Student: Which surface of the target does this nanobody cover?

Tutor: A helical face and neighbouring strand of the addiction module toxin RelE, from Pseudomonadota. Every structure and binding effect here is computed, a presumably sensible estimate rather than a measurement.

Student: The target sequence is: MLCVLDCWSGCVQLKIEWSETALQNLDEIIGYIFEANPTAALSMIDLVKDAAQNLAAMPYLGRIGRCSGTRELIVHPNYIIVYKVNIYSIVIVNVLHTRQLYPTI

The starting nanobody is: QVQLVETGGGLVQPGGSLRLSCTASGFTFSRYGMNWVRQAPGKGLEWLSGISGFSGISSYADSVKGRFTISRDNAKNTLYLQMNSLQPDDTAVYFCARSKGSGYGSNPGRYAYWGQGTQVTVSS

This is the structural model for those sequences.
Amino acid sequence: MLCVLDCWSGCVQLKIEWSETALQNLDEIIGYIFEANPTAALSMIDLVKDAAQNLAAMPYLGRIGRCSGTRELIVHPNYIIVYKVNIYSIVIVNVLHTRQLYPTI
Amino acid sequence: QVQLVETGGGLVQPGGSLRLSCTASGFTFSRYGMNWVRQAPGKGLEWLSGISGFSGISSYADSVKGRFTISRDNAKNTLYLQMNSLQPDDTAVYFCARSKGSGYGSNPGRYAYWGQGTQVTVSS
């Protein structure tokens, strides 16, 4: 596995796992955007995927989340990734619009 | 009338490659996650890979990670599985299956719609 840090050859990247809830919510968000602007929807998919992949090398990049044991990464002014850092993996537990109430929808 | 039809199976030598296709009809393909599952002779169902609807986020079972690649073409209503570095243990009937929603899951017992399967045989 290539390390994304340019000065360290020995760092270990964590696996990225997506919860079913996160996959569902992301696709609902993307579907909504796609109806109005397909180009923006495709750009948002890439932005979210890239942000999630950065967590593999930098698991503490996001701020401490509203739910205990979670962190939040702001990927767009309107969207956040909610995730957990485990010993061997990053679990993407949700993708939310910033005005959504959570932990309950 | 959801239909899923797998093609592309066959006989291949160890180390070889094969690309499976699954053509979907009877539903809005882009709104559903899709999965590949296999069943080796005398064995149970093994989830291999899944891909979400619009976002195209994918995941793989450890047994195939690095060798198999899932993809989809929503314009053609087609799901693909590129299989490289095939070994005799990969011999099985391969099925595509539709998730209930836009995500995917590793529990094959939860899928309502399945294709008929395509045989892949890896033998020297």

Where do they meet?

Tutor: Numbering sequentially along each chain, binder CDR2 residues 53 to 57 lie against target Trp18, Leu23, Leu26, Asp27, Ile30, Gly31, Phe34, Ile45 and Lys49. In CDR3, Ser102 touches target Asp27 and Tyr104 touches target Leu23. Framework Asp62 forms a salt bridge with target Lys15.

Student: The first binder substitutions are Gly53Arg + Ile57Tyr. The glycine backbone hydrogen-bonds to target Asp27, and the isoleucine rests on target Trp18, Leu23, Leu26 and Lys49. Is this predicted to improve on the parent, meaning the best design so far?

Tutor: No, it is a step backward, with no reliable placement on the target. Either larger side chain may crowd the interface.

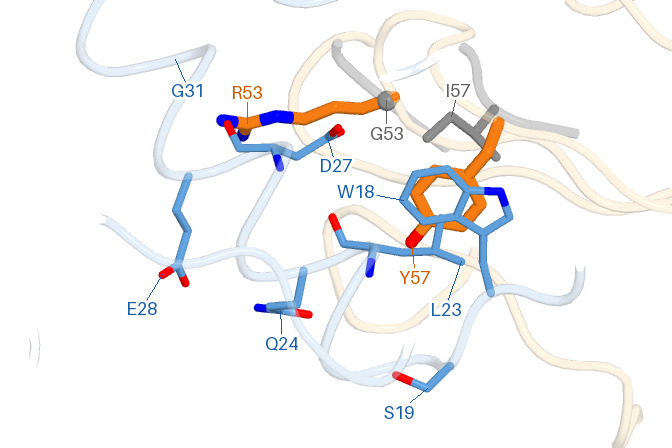
Gly53Arg + Ile57Tyr laid onto the parent's pose near target Trp18, Leu23 and Asp27, with old side chains gray, new ones orange and target residues blue. Throughout, dashed lines are the polar contacts of just the one model drawn; some don't hold up in repeat predictions, and the text doesn't count them.

Student: Binder Ser55 touches target Leu26 and Ile45 and hydrogen-bonds to Asp27 and Lys49, while binder Ser102 touches that aspartate. After Ser55Phe + Ser102Phe, how well does it bind?

Tutor: Less well, the prediction says, and its position becomes uncertain. Rings probably fit poorly where small hydroxyls flank target Asp27, though either substitution could be responsible.

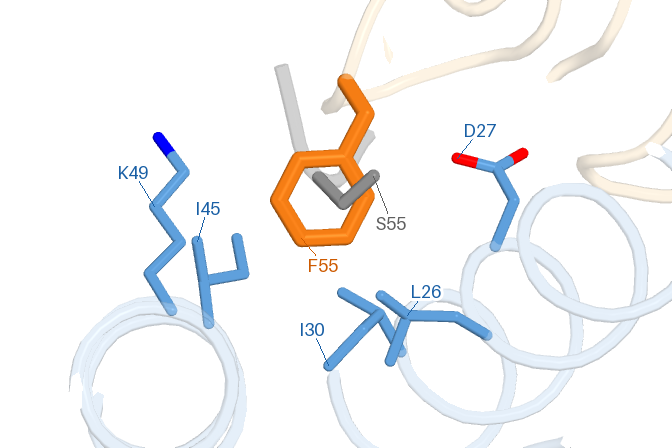
Ser55Phe beside target Leu26, Asp27 and Ile45.

Student: Gly53Ala + Ser55Arg changes two hydrogen-bond partners of target Asp27. Harmful or helpful?

Tutor: Predicted to be harmful, and no convincing complex emerges. Arginine could in principle pair with aspartate, but this loop may lack room for it, or for alanine's methyl group.

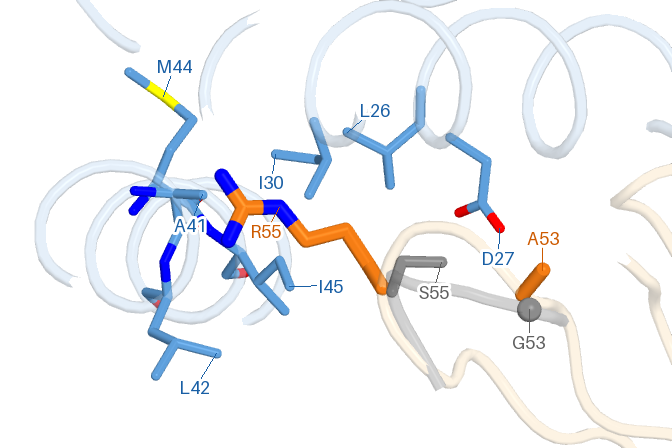
Gly53Ala + Ser55Arg laid onto the parent's pose near target Leu26, Asp27 and Ile45.

Student: Consider Gly56Gln, where the binder backbone hydrogen-bonds to target Lys49. Does it raise, lower or preserve binding?

Tutor: It raises predicted binding and becomes the parent. The same backbone bond persists, so contacts don't explain the gain. Replacing flexible glycine may steady CDR2.

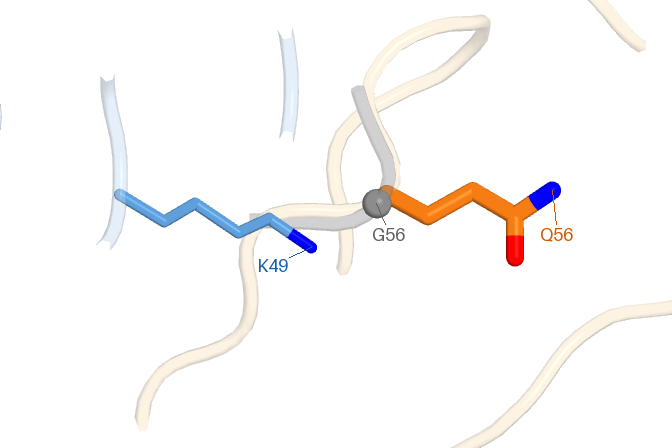
Gly56Gln beside target Lys49.

Student: Binder Phe54 lies against target Asp27, Ile30, Gly31 and Phe34, and Arg110 in CDR3 grazes target Glu20. Is Phe54Tyr + Arg110Glu an expected improvement?

Tutor: Yes, and both carry forward. Tyrosine keeps the ring's contacts and the backbone bond to target Asp27, while the glutamate makes no lasting contact. Nothing there explains the gain or shows which substitution supplies it.

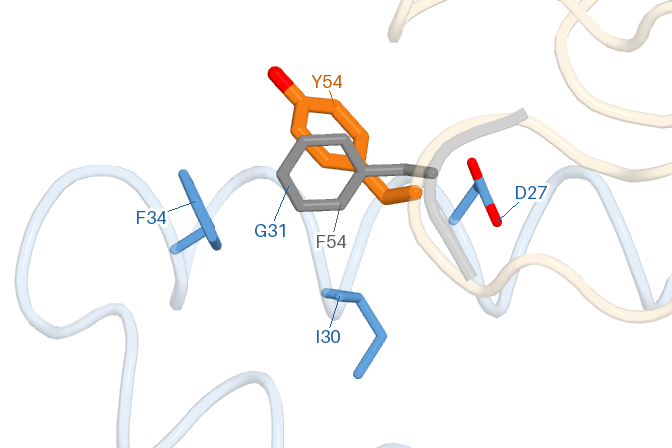
Phe54Tyr beside target Asp27, Ile30, Gly31 and Phe34.

Student: Tyr54Ile + Gln56Gly + Gly105Ser removes that ring and changes residues that only brush target Lys49 and Glu20, respectively. How well does this bind?

Tutor: Probably better, by the prediction, so it is the new parent. Binder Ile54 keeps target Asp27 and Ile30 but releases Gly31 and Phe34, while the other two positions stay peripheral. Elsewhere, binder Ser102 gains a hydrogen bond to target Asp27, and binder Asp62 regains its salt bridge. These may outweigh binder Glu110 approaching the like-charged target Glu20, but no single substitution can take credit.

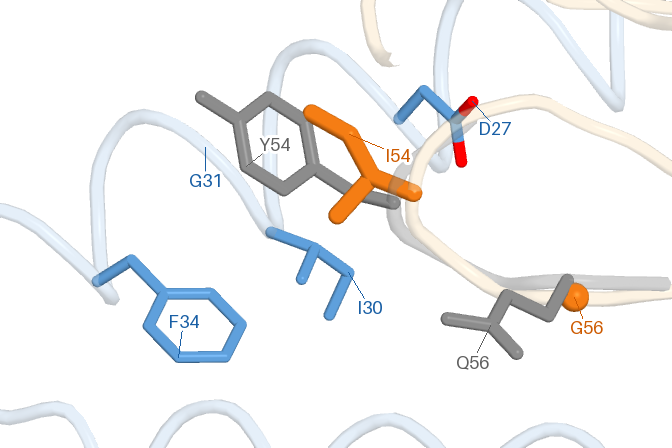
Tyr54Ile + Gln56Gly with target Asp27, Ile30, Gly31 and Phe34.

Student: Ser52 in CDR2 lightly touches target Leu23 and Asp27. Does Ser52Arg help or harm?

Tutor: It greatly harms predicted binding, leaving no dependable pose. A light contact need not mean spare room, and arginine is probably too long here.

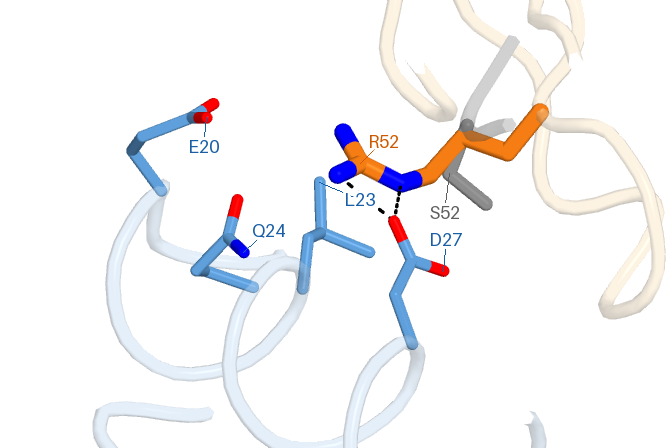
Ser52Arg near target Glu20, Leu23, Gln24 and Asp27.

Student: Consider Ile54Phe + Ile57Leu + Ser58Thr. The first isoleucine touches target Asp27 and Ile30, the second target Trp18, Leu23, Leu26 and Lys49, and the serine nothing consistently. Does binding rise, fall or hold?

Tutor: Predicted binding falls steeply. Phenylalanine trades target Ile30 for Gly31, leucine loses target Leu26, and threonine stays unengaged. Binder Ser102 loses its bond to target Asp27, and binder Lys65 nears the like-charged target Lys15. A new hydrogen bond from binder Ser105 to target Glu20 apparently cannot compensate.

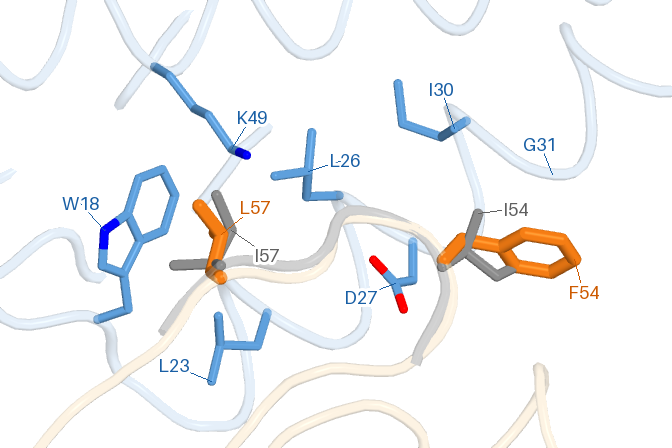
Ile54Phe + Ile57Leu with target Trp18, Leu23, Leu26 and Ile30.

Student: Binder Ser55 now rests on target Leu26 and bonds to Asp27 through both backbone and side chain. Is Ser55Arg alone a predicted improvement?

Tutor: No, a large step backward, with no trustworthy arrangement of the chains. Opposite charge seems a poor replacement for a small, well-placed hydroxyl.

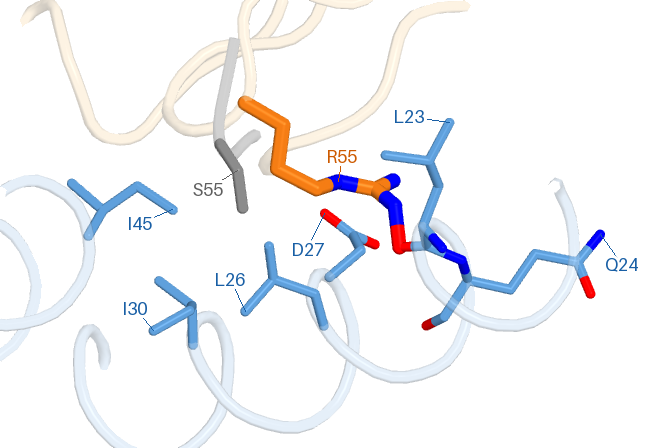
Ser55Arg among target Leu26, Asp27, Ile30 and Ile45.

Student: Binder Ser102 hydrogen-bonds to target Gln24 and Asp27. Binder Gly56 skims target Lys49, and binder Gly103 skims target Leu23 and Gln24. How is binding after Gly56Trp + Ser102Tyr + Gly103Met?

Tutor: Expected to be far weaker, and the nanobody has no settled position. Added bulk and loss of the serine's bonds are plausible causes, but they cannot be separated.

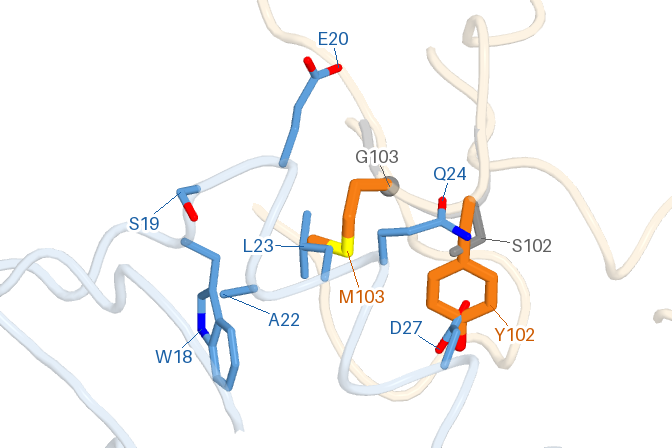
Ser102Tyr + Gly103Met laid onto the parent's pose near target Leu23, Gln24 and Asp27.

Student: With binder Gly56 just reaching target Lys49, is restoring Gly56Gln harmful or helpful?

Tutor: Helpful in the prediction, and it joins the parent. Glutamine has no persistent target contact, but neighbouring Ser55 regains its packing against target Ile45. That fits an indirect effect on loop shape.

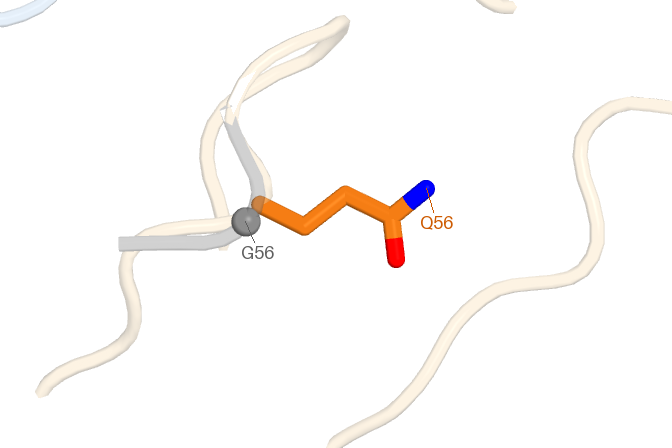
Gly56Gln, with no target residue close enough to draw.

Student: Consider Ser55Trp, replacing the serine between target Leu26, Asp27 and Ile45. What happens to binding?

Tutor: It is predicted to drop sharply, without a credible docked structure. Despite the hydrophobic neighbours, tryptophan probably cannot fit, and it removes the hydroxyl that bonds to the aspartate.

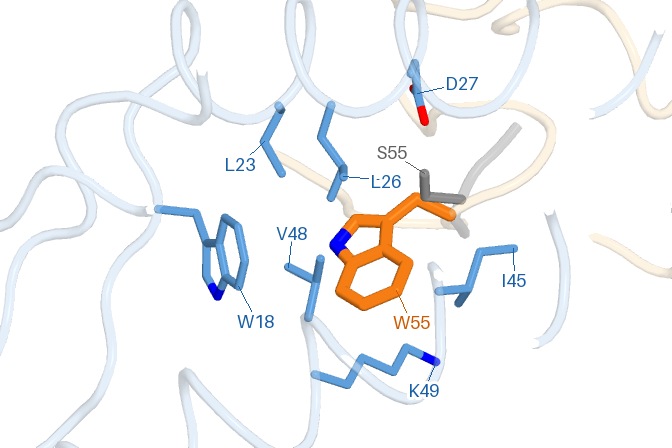
Ser55Trp among target Leu26, Asp27, Ile45 and Val48.

Student: Binder Ser52 now sits against target Leu23. Is Ser52Leu expected to improve on the parent?

Tutor: No, it is much worse, and its placement is unresolved. Both a charged and a hydrophobic replacement fare badly here, which suggests a size limit.

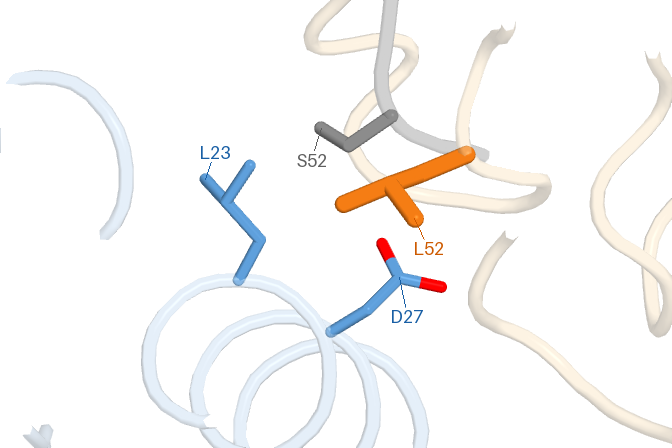
Ser52Leu beside target Leu23 and Asp27.

Student: Next is Ile57Leu + Ser102Lys + Gly109Asp. The isoleucine touches target Trp18, Leu23 and Lys49, the serine bonds to target Gln24 and Asp27, and the CDR3 glycine has no regular partner. How well does it bind?

Tutor: Far less well, as modelled. Leucine keeps those contacts and adds target Leu26, while the new aspartate stays unengaged. Lysine lies along target Gln24, Asp27 and Glu28, keeping the backbone bond to Gln24 but losing serine's side-chain bonds. Binder Ser52 also leaves target Leu23. The lost bonds may matter most, though they are not isolated.

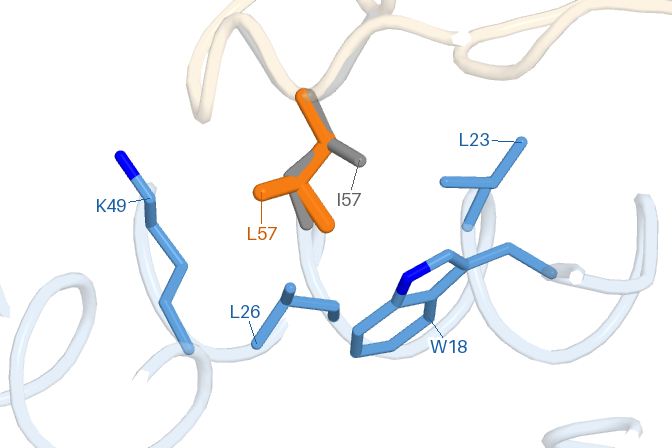
Ile57Leu against target Trp18, Leu23, Leu26 and Lys49.

Student: Binder Ile54 touches target Asp27 and Ile30. Is Ile54Phe by itself helpful or harmful?

Tutor: Harmful to predicted binding. Yet the ring keeps both contacts and adds target Phe34, and binder Ser55 gains a backbone bond to target Lys49. Contacts don't account for this; perhaps branched isoleucine suits the loop better.

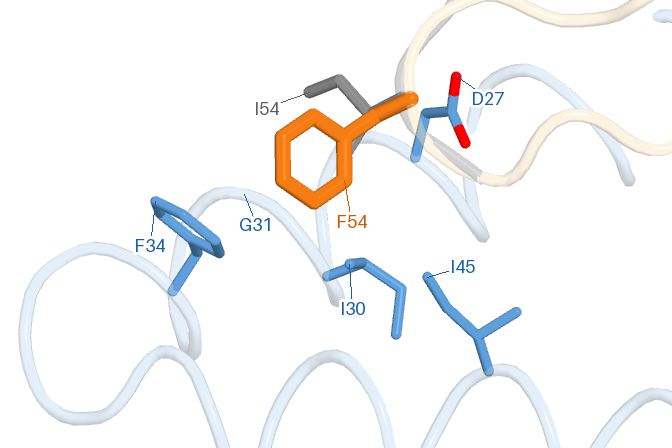
Ile54Phe beside target Asp27, Ile30 and Phe34.

Student: Consider Ser55Arg + Lys100Ile + Ser105Asn, changing a partner of target Asp27 and two CDR3 residues that graze target Glu20. Is binding raised, lowered or preserved?

Tutor: Greatly lowered in the prediction, with no clear binding mode. Ser55Arg alone is very damaging in the previous parent and could suffice, so this says little about the other two.

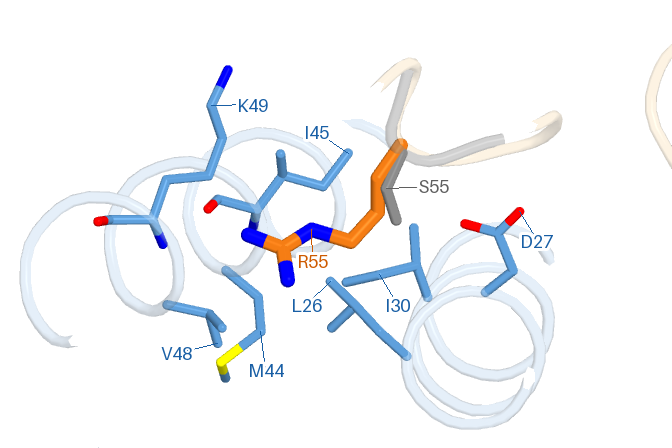
Ser55Arg laid onto the parent's pose near target Leu26, Asp27 and Ile45.

Student: Ser55Asn puts an amide where the hydroxyl bonds to target Asp27. Is that a predicted improvement?

Tutor: No, a major setback, and the complex is poorly defined. Even a modestly larger polar group seems unable to match serine's fit.

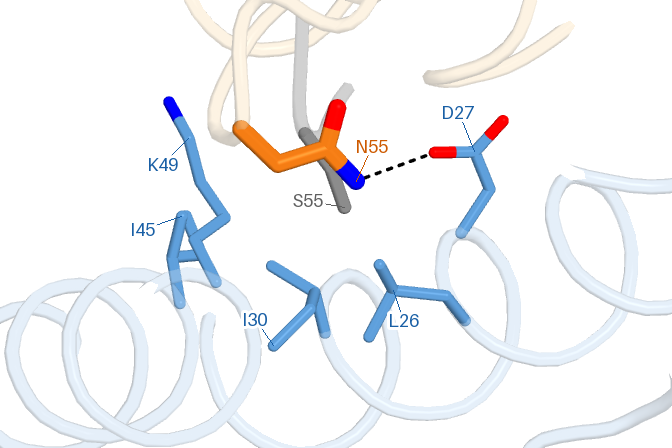
Ser55Asn among target Leu26, Asp27 and Ile45.

Student: Ser55Met + Ile57Val replaces that same serine and shortens the isoleucine lying on target Trp18, Leu23 and Lys49. How well does it bind?

Tutor: Far less well by prediction, with no reliable pose. Methionine fits the pattern of larger residues faring poorly at binder position 55, so valine's own effect remains unknown.

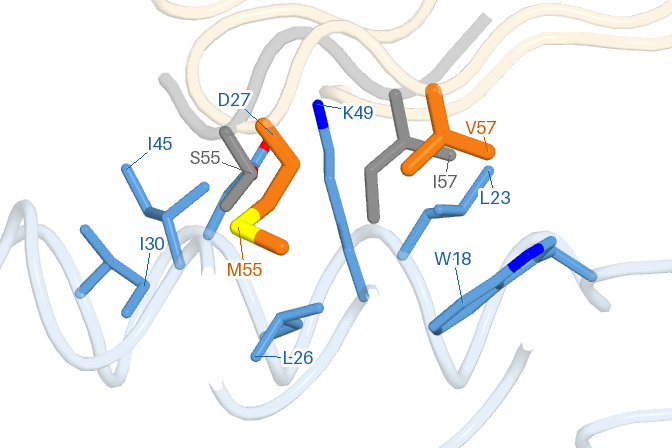
Ser55Met + Ile57Val with target Trp18, Leu23, Asp27 and Ile45.

Student: Which design comes out best overall?

Tutor: The one carrying Phe54Ile + Gly56Gln + Gly105Ser + Arg110Glu, predicted to bind far better than the start, with a confidently modelled interface. Its sequence is: QVQLVETGGGLVQPGGSLRLSCTASGFTFSRYGMNWVRQAPGKGLEWLSGISGISQISSYADSVKGRFTISRDNAKNTLYLQMNSLQPDDTAVYFCARSKGSGYSSNPGEYAYWGQGTQVTVSS

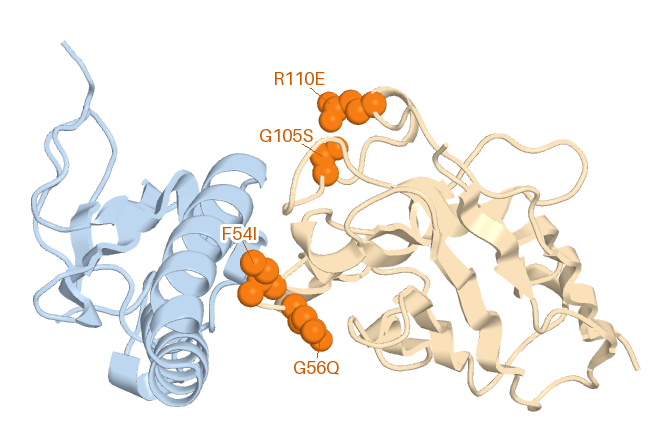
The whole final complex, with the target pale blue, the binder pale orange and side chains that differ from the start as orange spheres.

Student: So what does this target want from a binder?

Tutor: The predictions favor small residues hydrogen-bonding around target Asp27. The binder offers it the backbones of Gly53, Ile54 and Ser55 and the hydroxyls of Ser55 and Ser102, the latter also reaching target Gln24. Hydrophobic packing surrounds these bonds: binder Ile54 on target Ile30, binder Ile57 on target Trp18 and Leu23, and binder Tyr104 on that same leucine. Framework Asp62 pairs with target Lys15.

On the binder, single substitutions favor isoleucine over phenylalanine at 54 and glutamine over glycine at 56. Keeping Gly53, Ile57 and Ser102 looks prudent, though that evidence comes from combined substitutions, and the separate value of Ser105 and Glu110 is unknown. Above all, the predictions favor keeping serine at 52 and 55 and avoiding larger side chains there, even when their charge or hydrophobicity seems to match the target.